The starting design is an antibody Fv directed at the SPBc2 prophage-derived thioredoxin-like protein YosR.

Target sequence: MKVQVLTTPGCSTCNTLEKMLEKLGIHYDLIDVTEEPEFLEKYPIFTAPGLVIDDKLEFVGIPKLVELEKKLSK

Starting design: VH: QVQLVQSGAEVKKPGASVKVSCKAFGYDFTSLELHWVRQAPGQGLEWVGWIYPDAGDTNYAQKFQGRVTMTRDTSISTAYMELSRLRSDDTAVYYCARLEEDVETGELTAYWGQGTMVTVSS VL: DIQMTQSPSSVSASVGDRVTIACRASQSILYLLNWYQQRPGKAPQLLIYAASRLQSGVPSRFSGSGSGTDFTLTINSLQPEDFATYYCQQLLRLPLTFGGGTKLEIK

Here is the predicted structure of the unmutated complex.
């Protein structure tokens, strides 16, 4: 399972999502969209964070824990 | 239907503080950031900061750092912005706003409160 | 901070005219730019997001273009309800700065 967090510089809410993923024991990659702008073309987001799971944008913002767990258990 | 309802107009003296409220209806208040934006009379829009209501995380524009505090009460779906050490150039309409992206359609929607006039005068 | 410069600051036009409003960012904001319309005494309303996408319910006479640093809002065939102030806002980096606004007045 491939998990990527789309971030921007100084995104404090991104830290909250990172902590949620770490608490669940999920490995994830951080993608700074200002350094890798092709990610915004593929996964349009208008606010950080974006959560991409297996090449699909699944959440924008911080998901509720229940919804995140459901998506990750598939 | 999504709605943001703000507290009423305030008149304050320089040096005082003001606390503006923004009550959310029709959506999960804790799901996304709530923004605060102000507009001085006859002037443009100015971003003040945001709060993420679930965790209470905040980010403030540098200009307001140390004078603004954004909080919330999730039990009543209400956000607050407090601005301290008021001066005459803080006279403005203060708006709360929310941007919502639908992941399925990619559509962005914006919801704005009606605005709260804060007047700072001697 | 990313500075957003709008031009012109005001424009007078007649019903039926075509108007073009520019917004320039001090550094690349990719396509993360919103346009808002604000009528006197009202809160702003979203018109265009992601530089070129019309918000639902916005008339097709509105269009947006640009990416990087240079952006344009175009209003074709102005209607009486279009006389308002227009703002751009960048959404790439905090603080999420606005342009200075463009007031569109009836000639």
């Amino acid at each position: 399972m491939k998990v990527q967090v789309l971030t921007t510089p100084g995104c404090s809410t991104c830290n909250t999502l990172e902590k949620m993923l770490e608490k669940l024991g999920i490995h994830y990659d951080l993608i700074d969209v200002t350094e890798e702008p092709e990610f915004l073309e593929k996964y349009p987001i208008f606010t950080a964070p974006g959560l991409v799971i297996d090449d699909k944008l699944e959440f924008v913002g911080i998901p509720k824990l229940v919804e995140l767990e459901k998506k990750l258990s598939k | 239907q999504v709605q943001l309802v703000q507290s009423g107009a305030e008149v304050k003296k320089p040096g005082a503080s003001v606390k503006v409220s923004c009550k959310a209806f029709g959506y999960d208040f804790t799901s996304l950031e709530l923004h605060w934006v102000r507009q001085a009379p006859g002037q443009g829009l100015e971003w003040v900061g945001w709060i993420y209501p679930d965790a209470g995380d905040t980010n403030y524009a540098q200009k307001f750092q140390g004078r603004v505090t954004m909080t919330r009460d999730t039990s009543i779906s209400t956000a607050y912005m407090e601005l301290s050490r008021l001066r005459s150039d803080d006279t403005a309409v203060y708006y709360c706003a929310r941007l919502e992206e639908d992941v399925e359609t990619g559509e962005l929607t914006a919801y704005w409160g009606q605005g709260t006039m804060v007047t700072v005068s001697s | 901070d990313i500075q957003m410069t709008q031009s012109p600051s005001s424009v007078s036009a007649s019903v039926g005219d075509r108007v073009t409003i520019a917004c320039r960012a001090s550094q690349s904001i990719l396509y993360l730019l919103n346009w808002y319309q604000q009528r006197p005494g009202k809160a702003p309303q979203l018109l265009i997001y992601a530089a070129s996408r019309l918000q639902s319910g916005v008339p097709s006479r509105f269009s947006g273009s640009g990416s990087g640093t240079d952006f344009t809002l175009t209003i074709n065939s102005l209607q009486p309800e279009d006389f308002a102030t227009y703002y751009c806002q960048q959404l790439l980096r905090l603080p999420l700065t606005f342009g200075g606004g463009t007031k569109l007045e009836i000639k």

Binder residues are labelled HC (heavy chain) or LC (light chain) and numbered sequentially along each chain; unlabelled residues belong to the target. The HC lies across the helix bearing T13 and T16, the strand from L57 to V60, and the loop at I62 and K64. The LC covers P9, T34, P37 and L40, and both chains meet at F46. All structures and binding outcomes here are computed, and none has been tested experimentally.

## Round 1: HC Y52F/E101Y

HC Y52 rests on T13 and I62, while HC E101 touches V60 and hydrogen-bonds to the F46 backbone. The model suggests that HC Y52F/E101Y leaves affinity lower than before. No reliable pose emerges to explain why, and the start remains the working design.

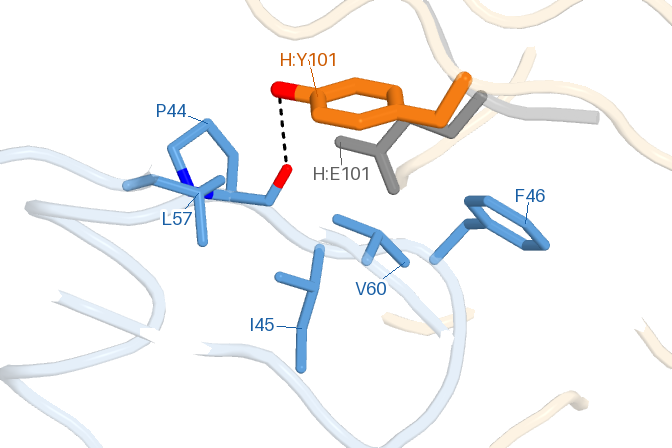
HC E101Y near F46, L57 and V60, with the old side chain gray, the new one orange and target residues blue. Only one of the repeated predictions is pictured each time, with dashes for its possible hydrogen bonds; a bond that most other predictions lack is treated as absent in the text.

## Round 2: HC L108K and LC L94D

HC L108 lies against F46, and LC L94 grazes G10. Making both charged is predicted to be neutral for binding, and neither edit is kept. LC D94 hydrogen-bonds to S12, while HC K108 still meets F46, probably because lysine's hydrocarbon stem can stand in for leucine.

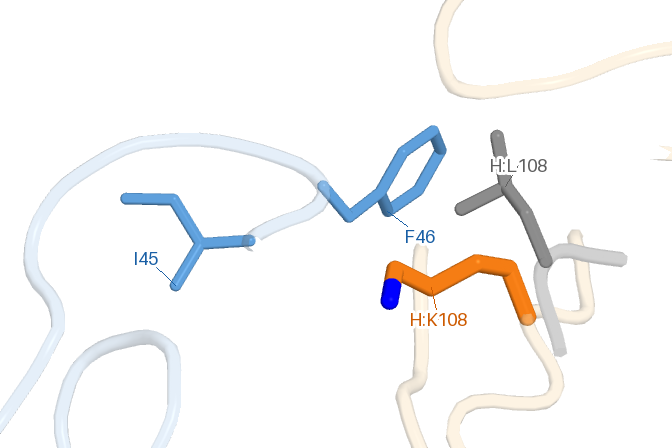
HC L108K beside target I45 and F46.

## Round 3: HC D28E/V103Y

HC D28 forms a salt bridge with K64, and HC V103 sits on L57, E58 and V60. With HC D28E/V103Y introduced, predicted affinity falls, so the pair is dropped. Both side chains grow, but the pose is too uncertain to blame either.

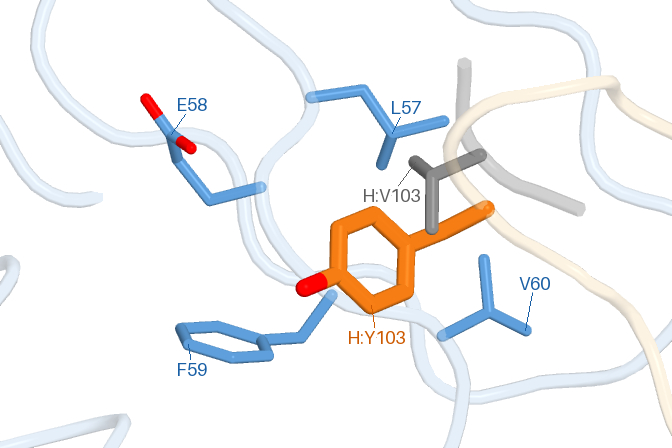
HC V103Y along the target strand from L57 to V60.

## Round 4: LC L32F

LC L32, in CDR-L1, touches L40 and F46. The LC L32F variant far outperforms the working design in predicted binding and replaces it. The ring keeps both contacts and adds V33 and I45, apparently filling a hydrophobic hollow that leucine only partly occupies. HC E101 also gains hydrogen bonds to T47.

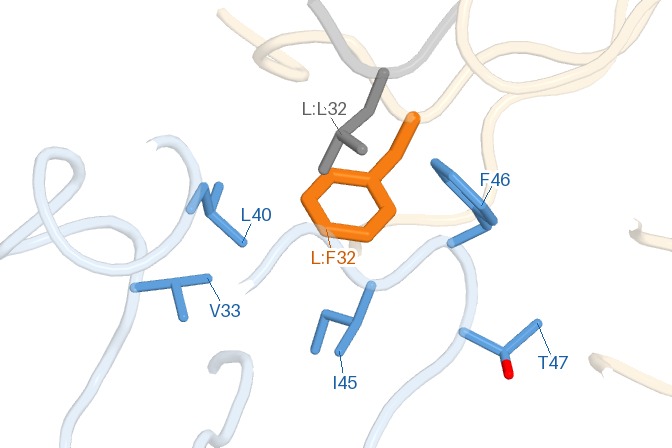
LC L32F among target V33, L40, I45 and F46.

## Round 5: LC R93M

LC R93, in CDR-L3, leans on P9. In the model, LC R93M essentially leaves binding as it was, so arginine stays. Methionine meets the same proline, which suggests that the charge contributes little here.

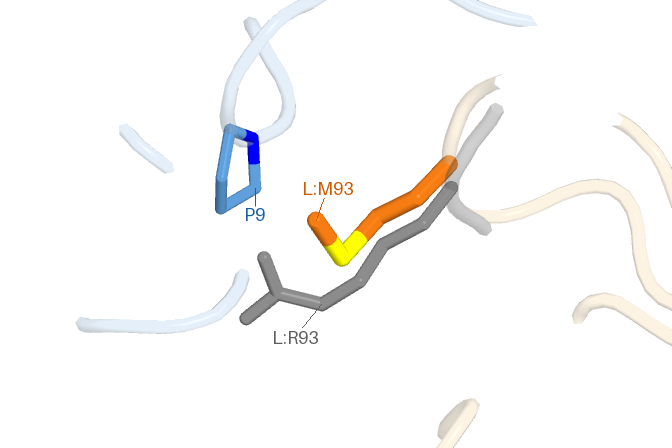
LC R93M next to target P9.

## Round 6: LC Y31A/R53S

LC Y31 contacts L40 and F46 and hydrogen-bonds to the I45 backbone; LC R53, in CDR-L2, touches F46. Judged against the working design, LC Y31A/R53S confers greatly diminished predicted binding and is discarded. Neither small residue holds a steady contact, and HC E101 loses its bonds to T47. Uncovering the F46 patch is the likely cost, though the two edits' shares are unknown.

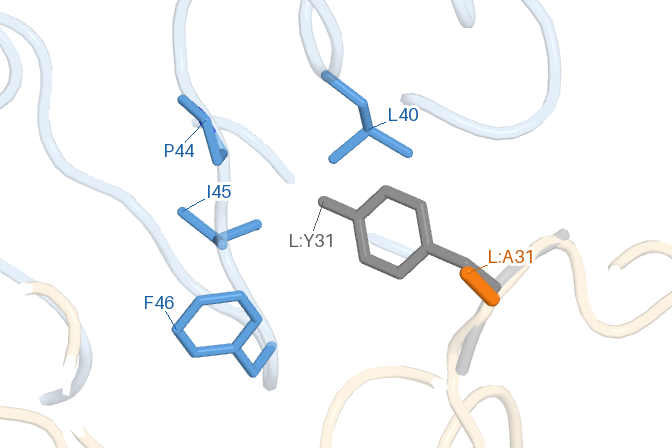
LC Y31A near target L40, I45 and F46.

## Round 7: HC G106T and LC Y49V

HC G106, in CDR-H3, skims F46, while the framework residue LC Y49 presses against it. The model suggests that these edits leave affinity lower, and both are set aside. The new residues keep similar contacts, but LC Y31 parts from F46 and LC L30 from V33. Either branched side chain may disturb the surrounding packing.

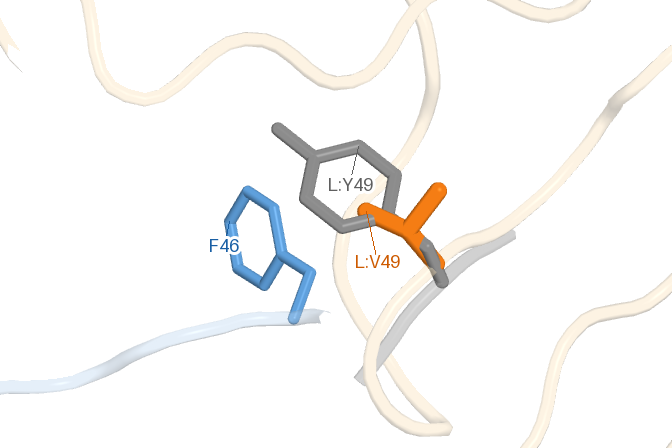
LC Y49V beside target F46.

## Round 8: LC F32L/Y49F

LC F32 spans V33, L40, I45 and F46, and LC Y49 adjoins F46. The LC F32L/Y49F change is predicted to hurt binding severely and is not kept. LC F49 still reaches F46, but LC L32 gives up V33 and I45. Since this reverses round 4, losing the ring at LC 32 is probably the main cause.

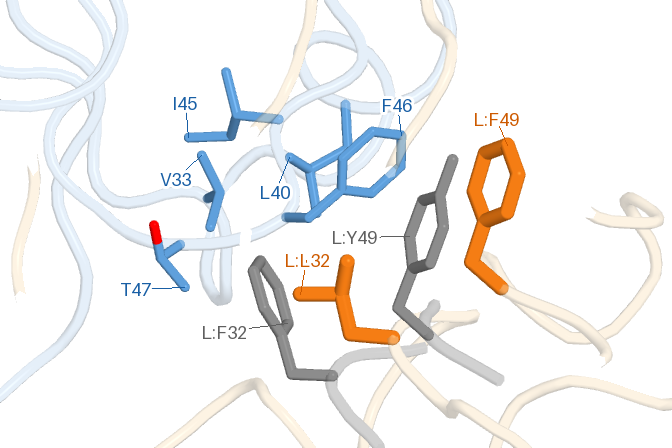
LC F32L/Y49F with target V33, L40, I45 and F46.

## Round 9: HC Y52F/E101Y

HC Y52 now touches T16 and I62. HC E101 contacts I45, F46 and V60, with hydrogen bonds to F46 and T47. With HC Y52F/E101Y introduced, predicted affinity rises, and both edits join the working design.

HC F52 stays on I62, while HC Y101 lies against F46 and V60 and bonds to the P44 backbone. An aromatic ring plausibly suits these nonpolar neighbours better than a carboxylate. HC E104 also gains a salt bridge with K56, and HC D54 a bond to the L65 backbone. The same pair fares worse in round 1, so its benefit appears to depend on LC F32, the only difference in background.

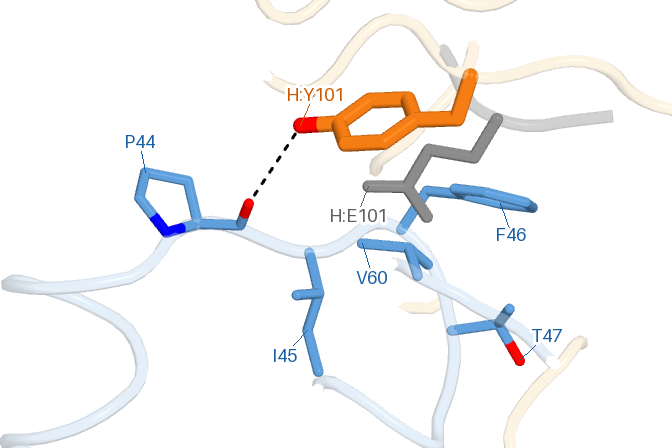
HC E101Y with target P44, F46, T47 and V60.

## Round 10: HC L108N

HC L108, in CDR-H3, rests on F46. The HC L108N variant falls far short of the working design in predicted binding, so leucine stays. Asparagine still touches F46, but the links to P44, K56 and L65 gained in round 9 disappear. A short polar amide is probably a poor partner for the aromatic ring.

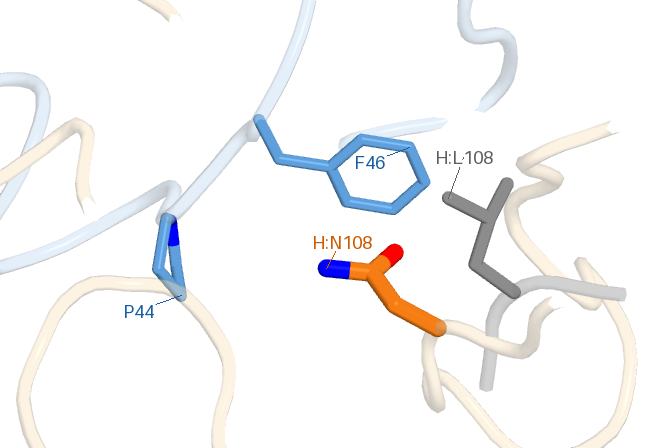
HC L108N near target P44 and F46.

## Round 11: HC L108W

The same leucine beside F46 now becomes tryptophan. What HC L108W does, in the model, is sharply reduce binding, and it is rejected. The indole reaches F46 and V60, but the pose shifts and HC Y101 loses its F46 contact and P44 bond. Taken with lysine and asparagine, this suggests that the site needs an aliphatic surface of moderate bulk.

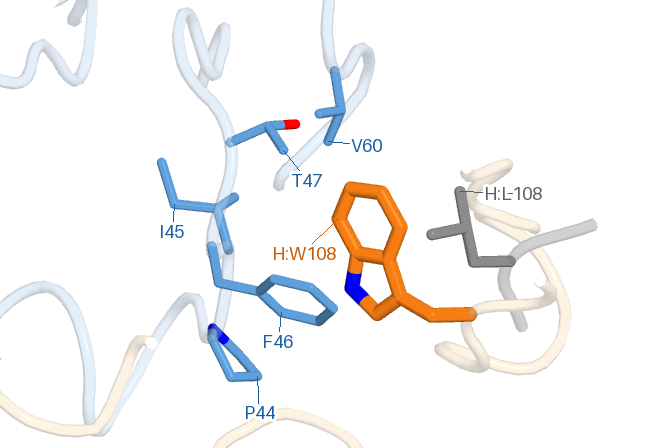
HC L108W among target P44, F46 and V60.

## Round 12: LC R93S/L94H

LC R93 now only brushes P9 and G10, and LC L94 scarcely reaches S12. Judged against the working design, LC R93S/L94H confers improved predicted binding and is carried forward. LC S93 hydrogen-bonds to the P9 backbone and touches G10. LC H94 bonds to G10 and S12 and lies along C11, S12 and T13, while HC W50 also gains a bond to S12. The exposed backbone and hydroxyl groups of this stretch seem to reward well-placed polar partners.

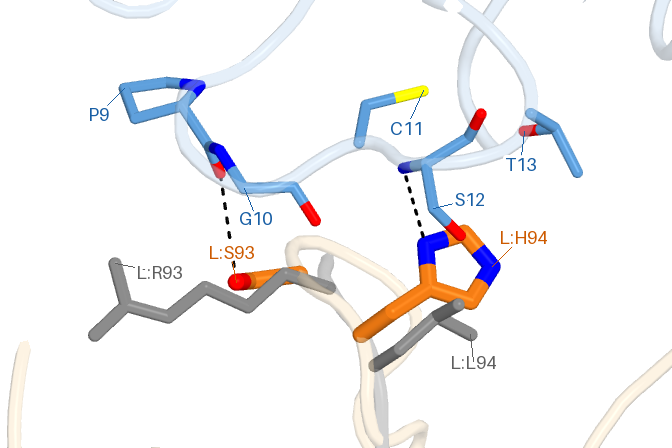
LC R93S/L94H along target residues P9 to T13.

## Round 13: LC S93I

LC S93 sits against G10 and bonds to the P9 backbone. The model suggests that LC S93I leaves affinity lower, so serine is retained. Isoleucine only grazes P9 and has no hydroxyl to make that bond, which implies that serine contributes in its own right.

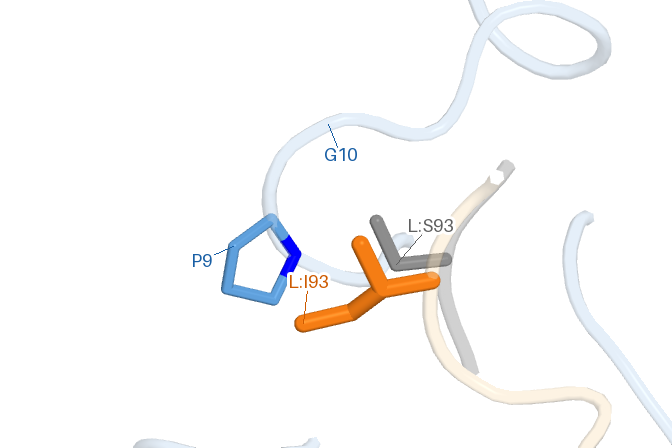
LC S93I beside target P9 and G10.

## Round 14: LC Y31S/H94L

LC Y31 engages L40 and the I45 backbone, and LC H94 the stretch from G10 to T13. The LC Y31S/H94L change is predicted to hurt binding greatly and is dropped. LC S31 makes no lasting contact, LC L94 merely skims S12, and HC W50 loses S12. Weakening two separate patches at once may explain the size of the loss.

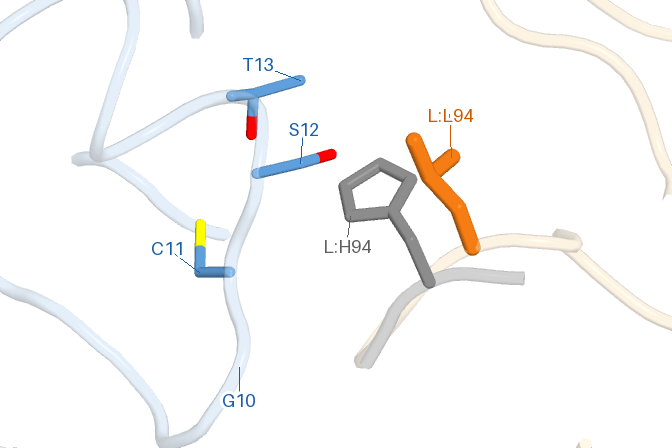
LC H94L with target G10, C11, S12 and T13.

## Round 15: LC Y31F/Y49D

LC Y31 lies on L40 and bonds to the I45 backbone, while LC Y49 now has only marginal contact with F46. With LC Y31F/Y49D introduced, predicted affinity falls, and both tyrosines stay. LC F31 keeps L40 but loses the bond, and LC D49 has no stable partner on the target. The missing hydroxyl, the new charge near a hydrophobic patch, or both could be responsible.

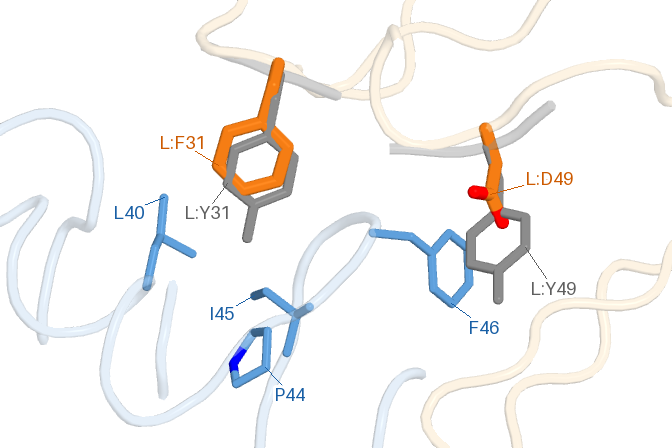
LC Y31F/Y49D near target L40, I45 and F46.

## Round 16: HC L32W

HC L32, in CDR-H1, lightly touches V60 and I62. The HC L32W variant parallels the working design in predicted binding and is not adopted. Tryptophan only brushes V60, so its extra bulk probably lies outside the interface.

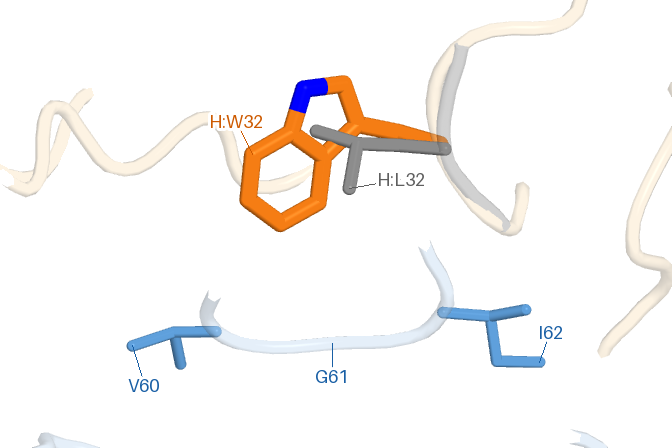
HC L32W near target V60, G61 and I62.

## What this target wants from a binder

The best design of the series carries HC Y52F/E101Y and LC L32F/R93S/L94H. Its interface is modelled with confidence, and its predicted binding is far better than that of the start.

Final design: VH: QVQLVQSGAEVKKPGASVKVSCKAFGYDFTSLELHWVRQAPGQGLEWVGWIFPDAGDTNYAQKFQGRVTMTRDTSISTAYMELSRLRSDDTAVYYCARLEYDVETGELTAYWGQGTMVTVSS VL: DIQMTQSPSSVSASVGDRVTIACRASQSILYFLNWYQQRPGKAPQLLIYAASRLQSGVPSRFSGSGSGTDFTLTINSLQPEDFATYYCQQLLSHPLTFGGGTKLEIK

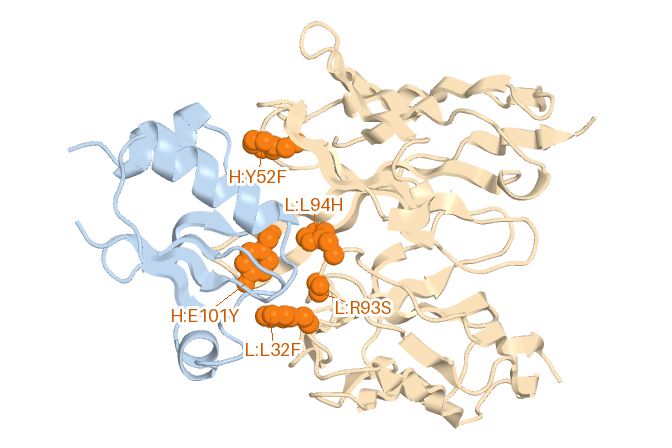
The final complex, with the target pale blue, the binder pale orange and side chains that differ from the start as orange spheres.

The predictions favor a close hydrophobic enclosure around F46. Phenylalanine at LC 32 gives the clearest single gain, and leucine suits HC 108. Tyrosines at LC 31 and HC 101 combine ring packing with hydrogen bonds to the target backbone, although HC Y101 is favored only as tested, together with HC F52 and with LC F32 in place. Along P9 to T13, the preference turns to polar side chains that can form hydrogen bonds, namely serine at LC 93 paired with histidine at LC 94.

The predictions disfavor a short polar or very bulky residue at HC 108, a return to leucine at LC 32, and isoleucine in place of LC S93. On the evidence of paired edits, it is also best to avoid trimming the tyrosines at LC 31 and LC 49 that border the F46 patch.